# Mutating a nanobody against a Mur ligase domain

The surface this nanobody covers is mostly loop, edged by short stretches of helix. Acidic side chains, lysines and exposed backbone surround a small hydrophobic patch of isoleucine, valine and proline. It belongs to a Mur ligase domain-containing protein from Peribacillus, and the sequence here may be just one domain of that protein.

Target: MLLKDIWKEAINRDLPKDVEHISIAAVTDNSKEIKKGYLFVAVAGYKSDGHNYIKDAIRLGASAVIGNRDIKGLEVPYLRVKNSRKALGLIAKRFYGDPSKK

Starting nanobody: EVQLVESGGGLVQTGDSLRLSCAASGSISSMDYAAWFRQAPGKQRELVARVYSTGSIEYADFAKVRFTISRDTAKQTVYLQMSSLRPEDTAVYYCAVHIKGDRYWGQGTQVTVSS

A model of the two together, with the target as the first chain:
């Protein structure tokens, strides 16, 4: 699934054309679940901040990263959003369907 | 698997120009982006420039005026044209290409700029 298709319907903001055609196999906020082609969403959780695991996620195969902090020079494209938890929820709905799914 | 081999590095004087080349063993026409990174002794590796499949380019601040990244997908090659070189540009320069979830790195080429 292309990043532009996820972004357009999940997040009502312009996506840079540069990253529109990046292929995304899945999305997760857990860096240990990252496999080749995944989108890592850095979210500050109850006990930890996902931004601390961005380099691990890239090493495991993340093709792009979303977060809410100002980060530069990553080995993969980085997309900054206001609320990465909201972005994760919207993107996951697009990827995995309705939350009422069994 | 794509292998990347950098070339064009060497010892040059302040003010000189160099063109680095990164030859790929496979097709890069379907790449998401290609990039050059550099690592000076005792420093972290840092982005120099990235070119996307759209043709858009991202430069580090130090590279914006003096360096140009480009690619030739017919020749499976990525270039870094460096001008007005300074001693602080001394580093190992690495090529990287991202293709459909895979990232490939070269072994690096040394650039040394003397006063």
């Amino acid at each position: 699934m292309l990043l532009k298709d996820i972004w357009k319907e999940a997040i009502n903001r312009d996506l840079p054309k540069d990253v529109e055609h990046i292929s995304i196999a899945a999305v997760t906020d857990n860096s240990k679940e990252i496999k080749k082609g995944y989108l890592f969403v850095a979210v500050a959780g109850y006990k930890s901040d996902g931004h601390n695991y961005i380099k691990d996620a890239i090493r495991l195969g993340a093709s792009a990263v979303i977060g809410n902090r100002d980060i530069k020079g990553l080995e993969v494209p980085y997309l900054r959003v206001k609320n990465s938890r909201k972005a994760l929820g919207l993107i996951a709905k697009r990827f995995y369907g309705d939350p009422s799914k069994k | 698997e794509v292998q990347l081999v950098e070339s064009g590095g060497g010892l040059v004087q302040t003010g000189d120009s160099l063109r680095l080349s990164c030859a790929a063993s496979g097709s890069i026409s379907s790449m998401d982006y290609a990039a050059w990174f550099r690592q000076a002794p005792g420093k972290q590796r840092e982005l120099v420039a990235r070119v996307y499949s759209t043709g858009s380019i991202e430069y580090a601040d130090f590279a914006k005026v003096r360096f140009t990244i480009s690619r030739d997908t017919a020749k499976q090659t990525v270039y870094l044209q460096m001008s007005s070189l300074r001693p602080e540009d001394t580093a190992v320069y690495y090529c990287a290409v991202h293709i459909k979830g895979d990232r490939y790195w070269g072994q690096g080429t040394q650039v040394t700029v003397s006063s």

Residues are numbered sequentially along each chain, with no antibody numbering scheme. Every structure and effect described here is a computer prediction, and none has been confirmed by experiment.

At the start, the nanobody's CDR1 lies against the target's Ile22 and Pro77, CDR2 reaches Asp18, and CDR3 meets Lys36 and Ser63. The framework joins in too: its Phe37, Trp105 and Arg45 gather around the target's Glu75. All mutations are in the nanobody, and each mutant is built from and compared with the incumbent, the best design up to that point.

## Ser56→Gly and Asp102→Gly

Ser56→Gly in CDR2 and Asp102→Gly in CDR3 leave the modelled interaction about as strong as before. Ser56 hydrogen-bonds to the target's Asp18 and Asp102 forms a salt bridge with its Lys36, while the glycines only graze those partners. Both bonds appear dispensable, perhaps because exposed polar groups are nearly as well satisfied by water. The starting design stays the incumbent.

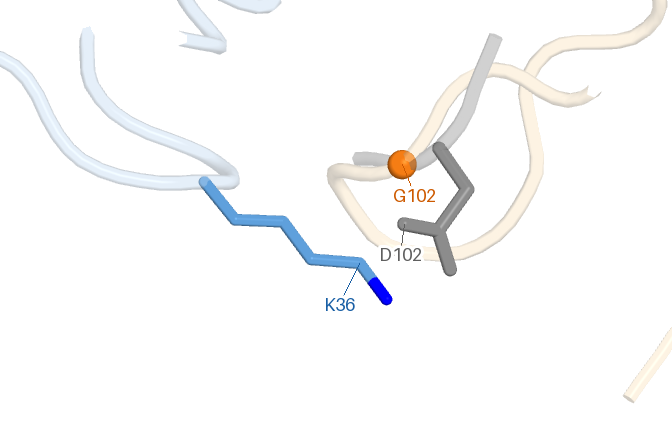
Asp102→Gly beside the target's Lys36, with the old side chain in gray, the new one in orange and target residues in blue. Throughout, dashed lines are the polar contacts of just the one model drawn; a bond that most other predictions lack is treated as absent in the text.

## Gly101→Gln

With Gly101→Gln in CDR3, the nanobody is predicted to bind much more tightly. The glycine only brushes the target's Lys36, Gly37 and Ser63. Glutamine reaches across to hydrogen-bond with the target's Ser23 and rests against both that residue and Gly37. It probably fills unused space, with an amide well suited to a serine partner. This mutant becomes the incumbent.

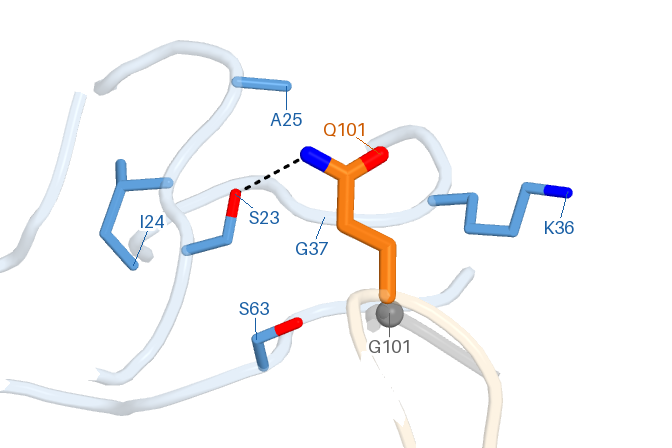
Gly101→Gln among the target's Ser23, Ile24, Ala25, Lys36, Gly37 and Ser63.

## Asp32→Gly and Arg50→Asn

Asp32→Gly in CDR1 together with Arg50→Asn in CDR2 is expected to hurt badly. In the incumbent, Asp32 lies against the target's Ile22 and Arg50 hydrogen-bonds to the backbone of its Leu74. The mutant cannot be placed reliably on the target, so its contacts are unknown. Both replacements are shorter and may fall short of their partners, but either could be responsible, and neither is kept.

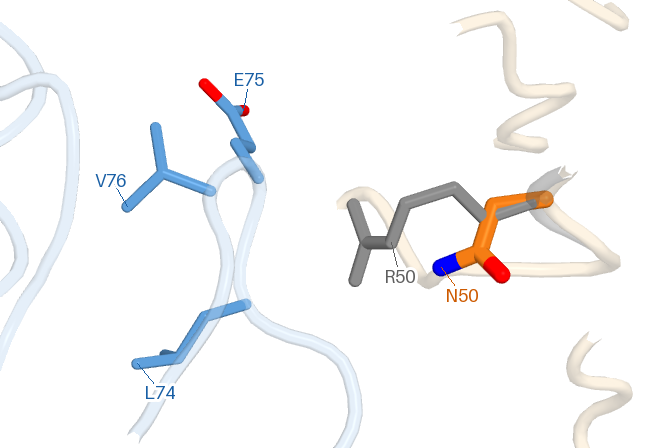
Arg50→Asn, laid onto the incumbent's pose, near the target's Leu74, Glu75 and Val76.

## Arg50→Trp and His98→Ser

The modelled interaction gets far weaker with Arg50→Trp and, in CDR3, His98→Ser. The original residues hydrogen-bond to the target's Leu74 backbone and Ser63, respectively, and no dependable pose emerges without them. Neither asparagine nor tryptophan offers arginine's long, flexible reach to a backbone carbonyl, which could explain both results at position 50, although each comes with a second mutation. The incumbent stands.

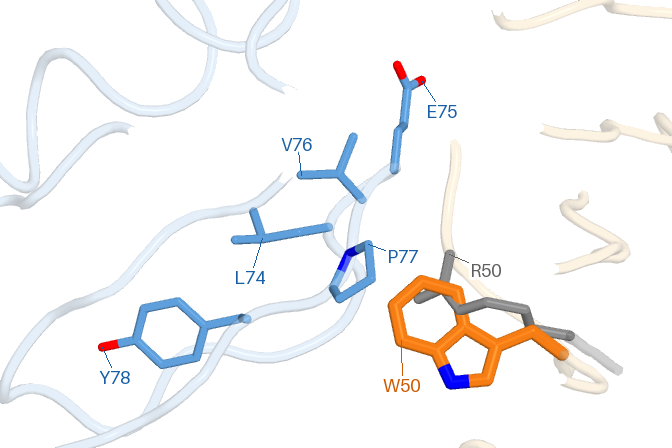
Arg50→Trp beside the target's stretch from Leu74 to Tyr78.

## Tyr33→Leu and Thr54→Glu

Combining Tyr33→Leu in CDR1 with Thr54→Glu in CDR2 gives a mutant predicted to bind far more weakly. The incumbent's Tyr33 sits against the target's Pro77 and hydrogen-bonds to its Glu75 backbone, while Thr54 hydrogen-bonds to its Asp18. The mutant's placement is uncertain. Leucine gives up a flat ring and glutamate would bring negative charge toward an aspartate, so both are plausible causes. The pair is dropped.

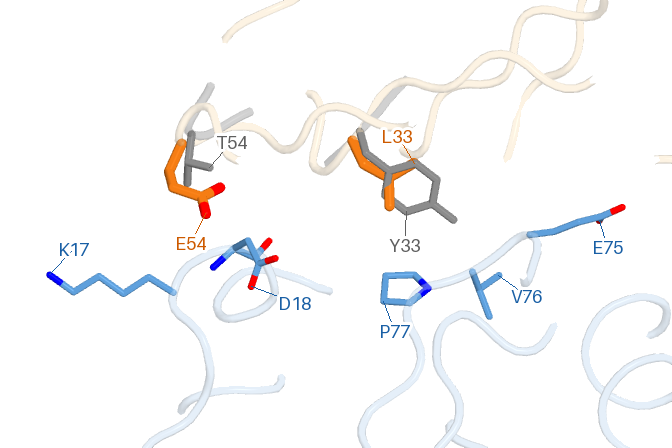
Thr54→Glu and Tyr33→Leu with the target's Lys17, Asp18, Glu75, Val76 and Pro77.

## Tyr52→Asn and Thr54→Asn

Tyr52→Asn and Thr54→Asn, both in CDR2, make the modelled interaction much weaker and are discarded. The incumbent holds the target's Asp18 between the ring of Tyr52 and a hydrogen bond from Thr54, whereas the mutant finds no convincing pose. Asparagine can donate hydrogen bonds, but it may not reproduce the threonine's geometry or the tyrosine's broad surface.

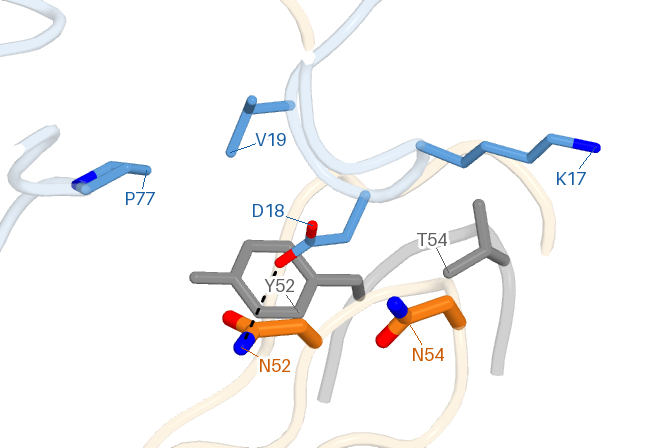
Tyr52→Asn and Thr54→Asn near the target's Lys17, Asp18, Val19 and Pro77.

## Tyr52→Pro and Thr54→Ser

A large drop in predicted binding follows Tyr52→Pro with Thr54→Ser. The same contacts with the target's Asp18 are at stake, and again the complex is too uncertain to read. Serine retains a hydroxyl, so suspicion leans toward proline, which removes the aromatic ring and constrains the backbone. The pairing cannot prove that, and neither mutation is retained.

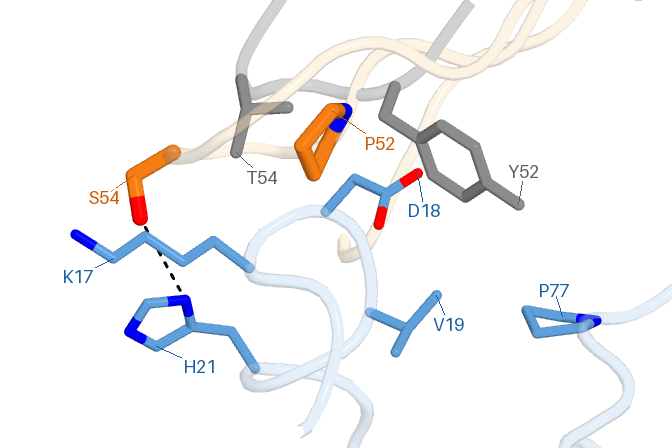
Tyr52→Pro and Thr54→Ser near the target's Lys17, Asp18, Val19, His21 and Pro77.

## Tyr52→Arg and Thr54→Asp

Tyr52→Arg plus Thr54→Asp is expected to hurt a great deal. Arginine could in principle pair with the target's Asp18, but the new aspartate would put a like charge where threonine supplied a hydrogen bond, and no trustworthy pose results. Every replacement at 52 has lost the aromatic ring, though always alongside a change at 54. The incumbent keeps both original residues.

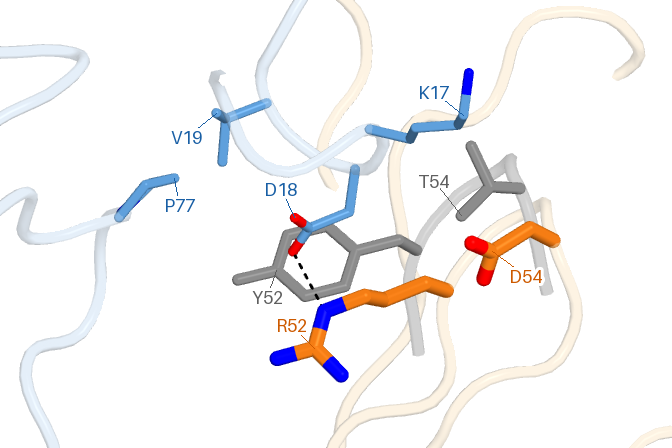
Tyr52→Arg and Thr54→Asp with the target's Lys17, Asp18, Val19 and Pro77.

## Ser29→Ala

Ser29→Ala in CDR1 makes no real difference to predicted binding. Neither residue keeps steady contact with the target, so the hydroxyl seems to have no job at the interface. The incumbent is unchanged.

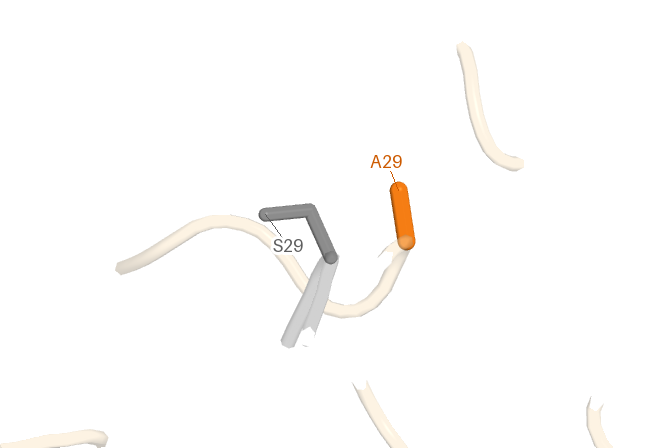
Ser29→Ala, with no target residue near enough to draw.

## Tyr33→Phe and His98→Gln

The modelled interaction gets stronger with Tyr33→Phe and His98→Gln. Phenylalanine gives up tyrosine's hydrogen bond to the target's Glu75 backbone but now lies against Val76 as well as Pro77, a good hydrophobic match. Gln98 stays close to the target's Ser63 and hydrogen-bonds to its backbone.

Nearby, the nanobody's Arg50 picks up a bond to the Glu75 backbone, possibly freed by the missing hydroxyl, and its Tyr52 gains contact with Pro77. The credit cannot be divided between the mutations, and both pass into the new incumbent.

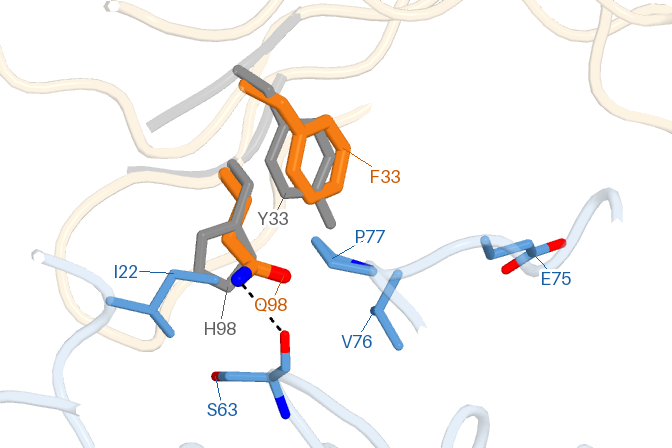
Tyr33→Phe and His98→Gln with the target's Ile22, Ser63, Glu75, Val76 and Pro77.

## Phe33→Ile

Phe33→Ile is predicted to bind much more weakly. Isoleucine still touches the target's Pro77 but loses Val76. The disturbance spreads, as the nanobody's Asp32 leaves the target's Ile22 and its Gln98 leaves Ser63. A salt bridge gained between the nanobody's Arg103 and the target's Glu75 does not compensate. Hydrophobicity alone seems insufficient here, and the ring may help seat the neighboring loops. Phe33 stays.

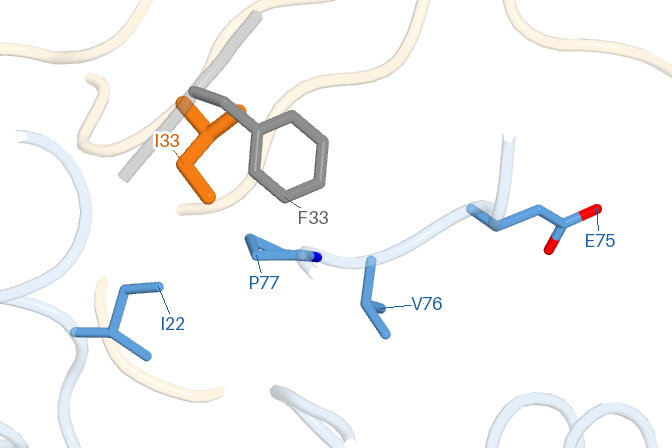
Phe33→Ile beside the target's Ile22, Glu75, Val76 and Pro77.

## Phe33→Gly

Phe33→Gly weakens the modelled interaction severely. With no side chain left to cover the target's Val76 and Pro77, the nanobody has no well-defined position. A gap over the hydrophobic patch is the likely cause, and the incumbent holds.

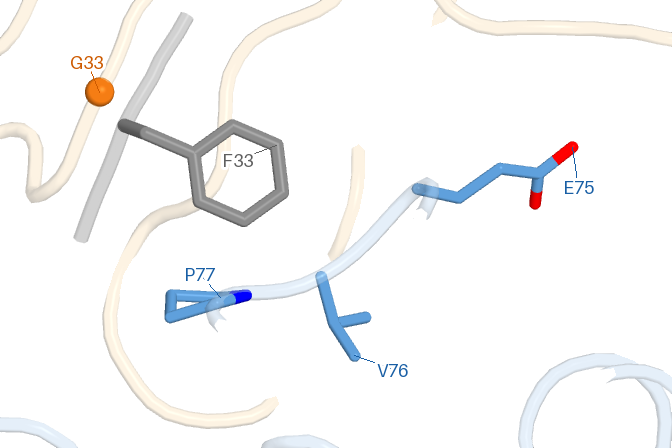
Phe33→Gly opposite the target's Glu75, Val76 and Pro77.

## Ser56→Gly and Asp102→Gln

Pairing Ser56→Gly with Asp102→Gln is expected to help. Gly56 again gives up the hydrogen bond to the target's Asp18, while the nanobody's Tyr52 gains contact with the target's Val19. Gln102 remains against the target's Lys36, trading the salt bridge for a hydrogen bond, so a negative charge appears unnecessary there.

The earlier pairing of Gly56 with Gly102 was neutral, which hints that the glutamine contributes. The rest of the nanobody has changed since then, however, so the comparison is not clean. The incumbent takes on both mutations.

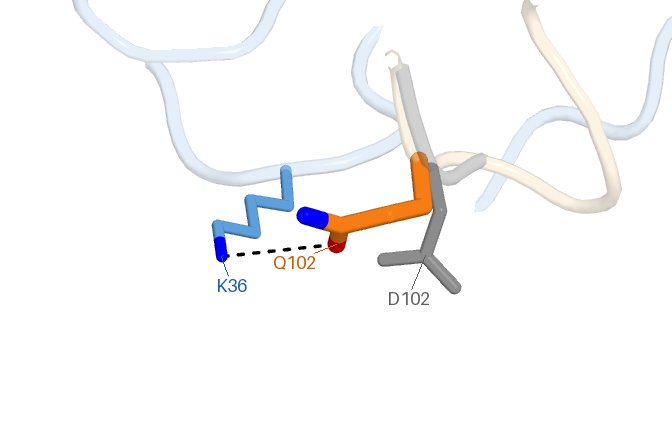
Asp102→Gln next to the target's Lys36.

## Ser30→Gly

Predicted binding holds level with Ser30→Gly in CDR1. Neither residue engages the target consistently. The hydrogen bond from the nanobody's Gln102 to the target's Lys36 disappears at no evident cost, suggesting that this bond alone matters little. The mutation is not adopted.

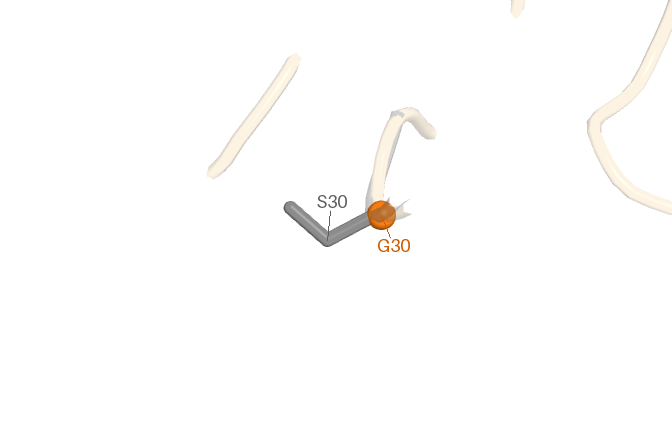
Ser30→Gly, with no target residue within drawing range.

## Ser29→Ala and Ser53→Asn

Ser29→Ala with Ser53→Asn in CDR2 is expected neither to help nor to hurt. Both positions lack lasting target contacts before and after. The nanobody's Gln101 gains a contact with the target's Ala25, but this brings no clear benefit, and the incumbent remains.

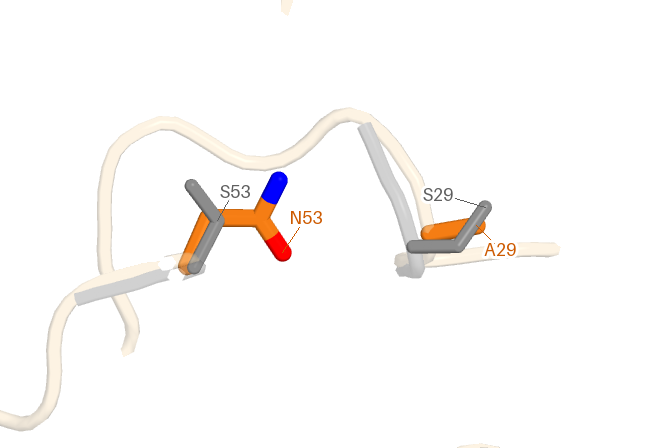
Ser29→Ala and Ser53→Asn, with no target residue close enough to show.

## Phe33→Asp

Phe33→Asp makes the modelled interaction far weaker and is rejected. Aspartate makes no steady contact where the ring covered the target's Val76 and Pro77. As with isoleucine, the nanobody's Asp32 and Gln98 also lose the target's Ile22 and Ser63. A short, charged side chain looks like a poor substitute for the ring on this nonpolar patch.

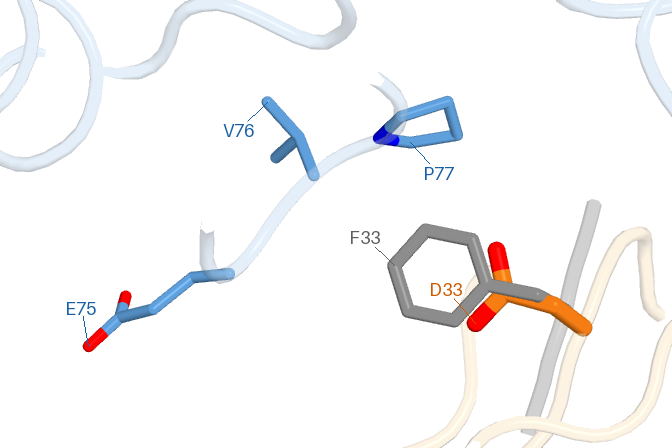
Phe33→Asp facing the target's Glu75, Val76 and Pro77.

## Ser29→Ala

Tried alone on the current incumbent, Ser29→Ala leaves predicted binding essentially unchanged. The position still has no regular partner on the target, and serine is retained.

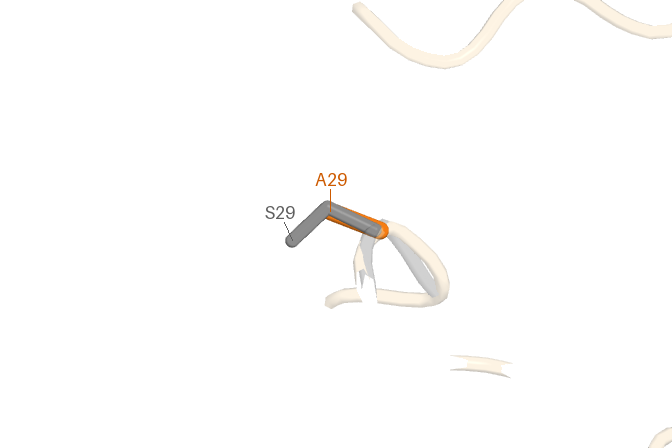
Ser29→Ala, with no target residue near enough to appear.

## Gly56→Leu

With Gly56→Leu in CDR2, the nanobody is predicted to bind far more weakly. Glycine only skims the target's Asp18, and the leucine mutant cannot be positioned with confidence. Since serine and glycine are both accommodated, a bulky nonpolar side chain probably crowds the aspartate or distorts the loop. Gly56 stays.

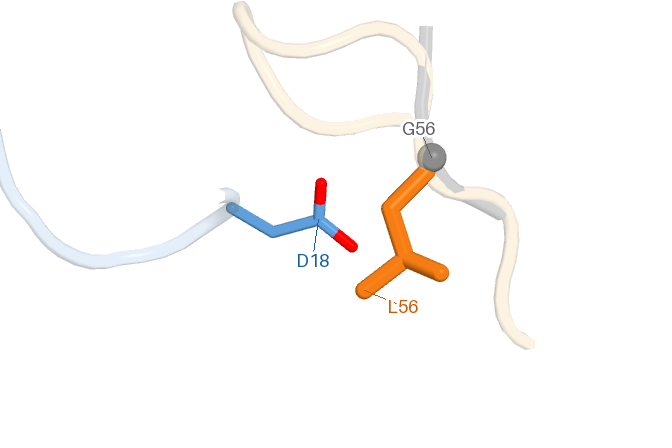
Gly56→Leu, laid onto the incumbent's pose, beside the target's Asp18.

## What this target wants from a binder

The best design carries Tyr33→Phe, Ser56→Gly, His98→Gln, Gly101→Gln and Asp102→Gln. Its interface is modelled with confidence, and it is predicted to bind much more tightly than the starting nanobody.

Final nanobody: EVQLVESGGGLVQTGDSLRLSCAASGSISSMDFAAWFRQAPGKQRELVARVYSTGGIEYADFAKVRFTISRDTAKQTVYLQMSSLRPEDTAVYYCAVQIKQQRYWGQGTQVTVSS

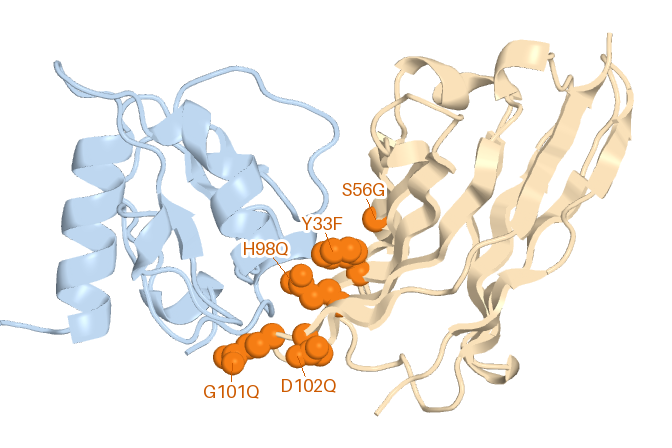
The final complex, with the target in pale blue, the nanobody in pale orange and the side chains that differ from the start as orange spheres.

The predictions favor an aromatic ring at binder position 33, with phenylalanine covering the target's Val76 and Pro77. They also favor glutamine at 101, reaching the target's Ser23 and Gly37, which is the clearest gain from a lone mutation. Glutamines at 98 and 102 suit the target's Ser63 and Lys36, though each arrived as half of a pair.

In CDR2, the predictions favor keeping Arg50 for the target's Leu74 and Glu75 backbone, Tyr52 against its Asp18, Val19 and Pro77, and Thr54 as a hydrogen-bond donor to Asp18. That evidence comes from double mutants, as does the case for Asp32 against the target's Ile22. The framework's Phe37, Arg45 and Trp105 surround the target's Glu75 in both the starting and final designs, but they were never varied.

The changes to avoid, by these predictions, are losing the ring at 33, adding bulk at 56 and, less certainly, placing an acid at 54 beside the target's Asp18. Binder positions 29, 30 and 53 make no steady contact, and the small changes tried there offer no predicted gain.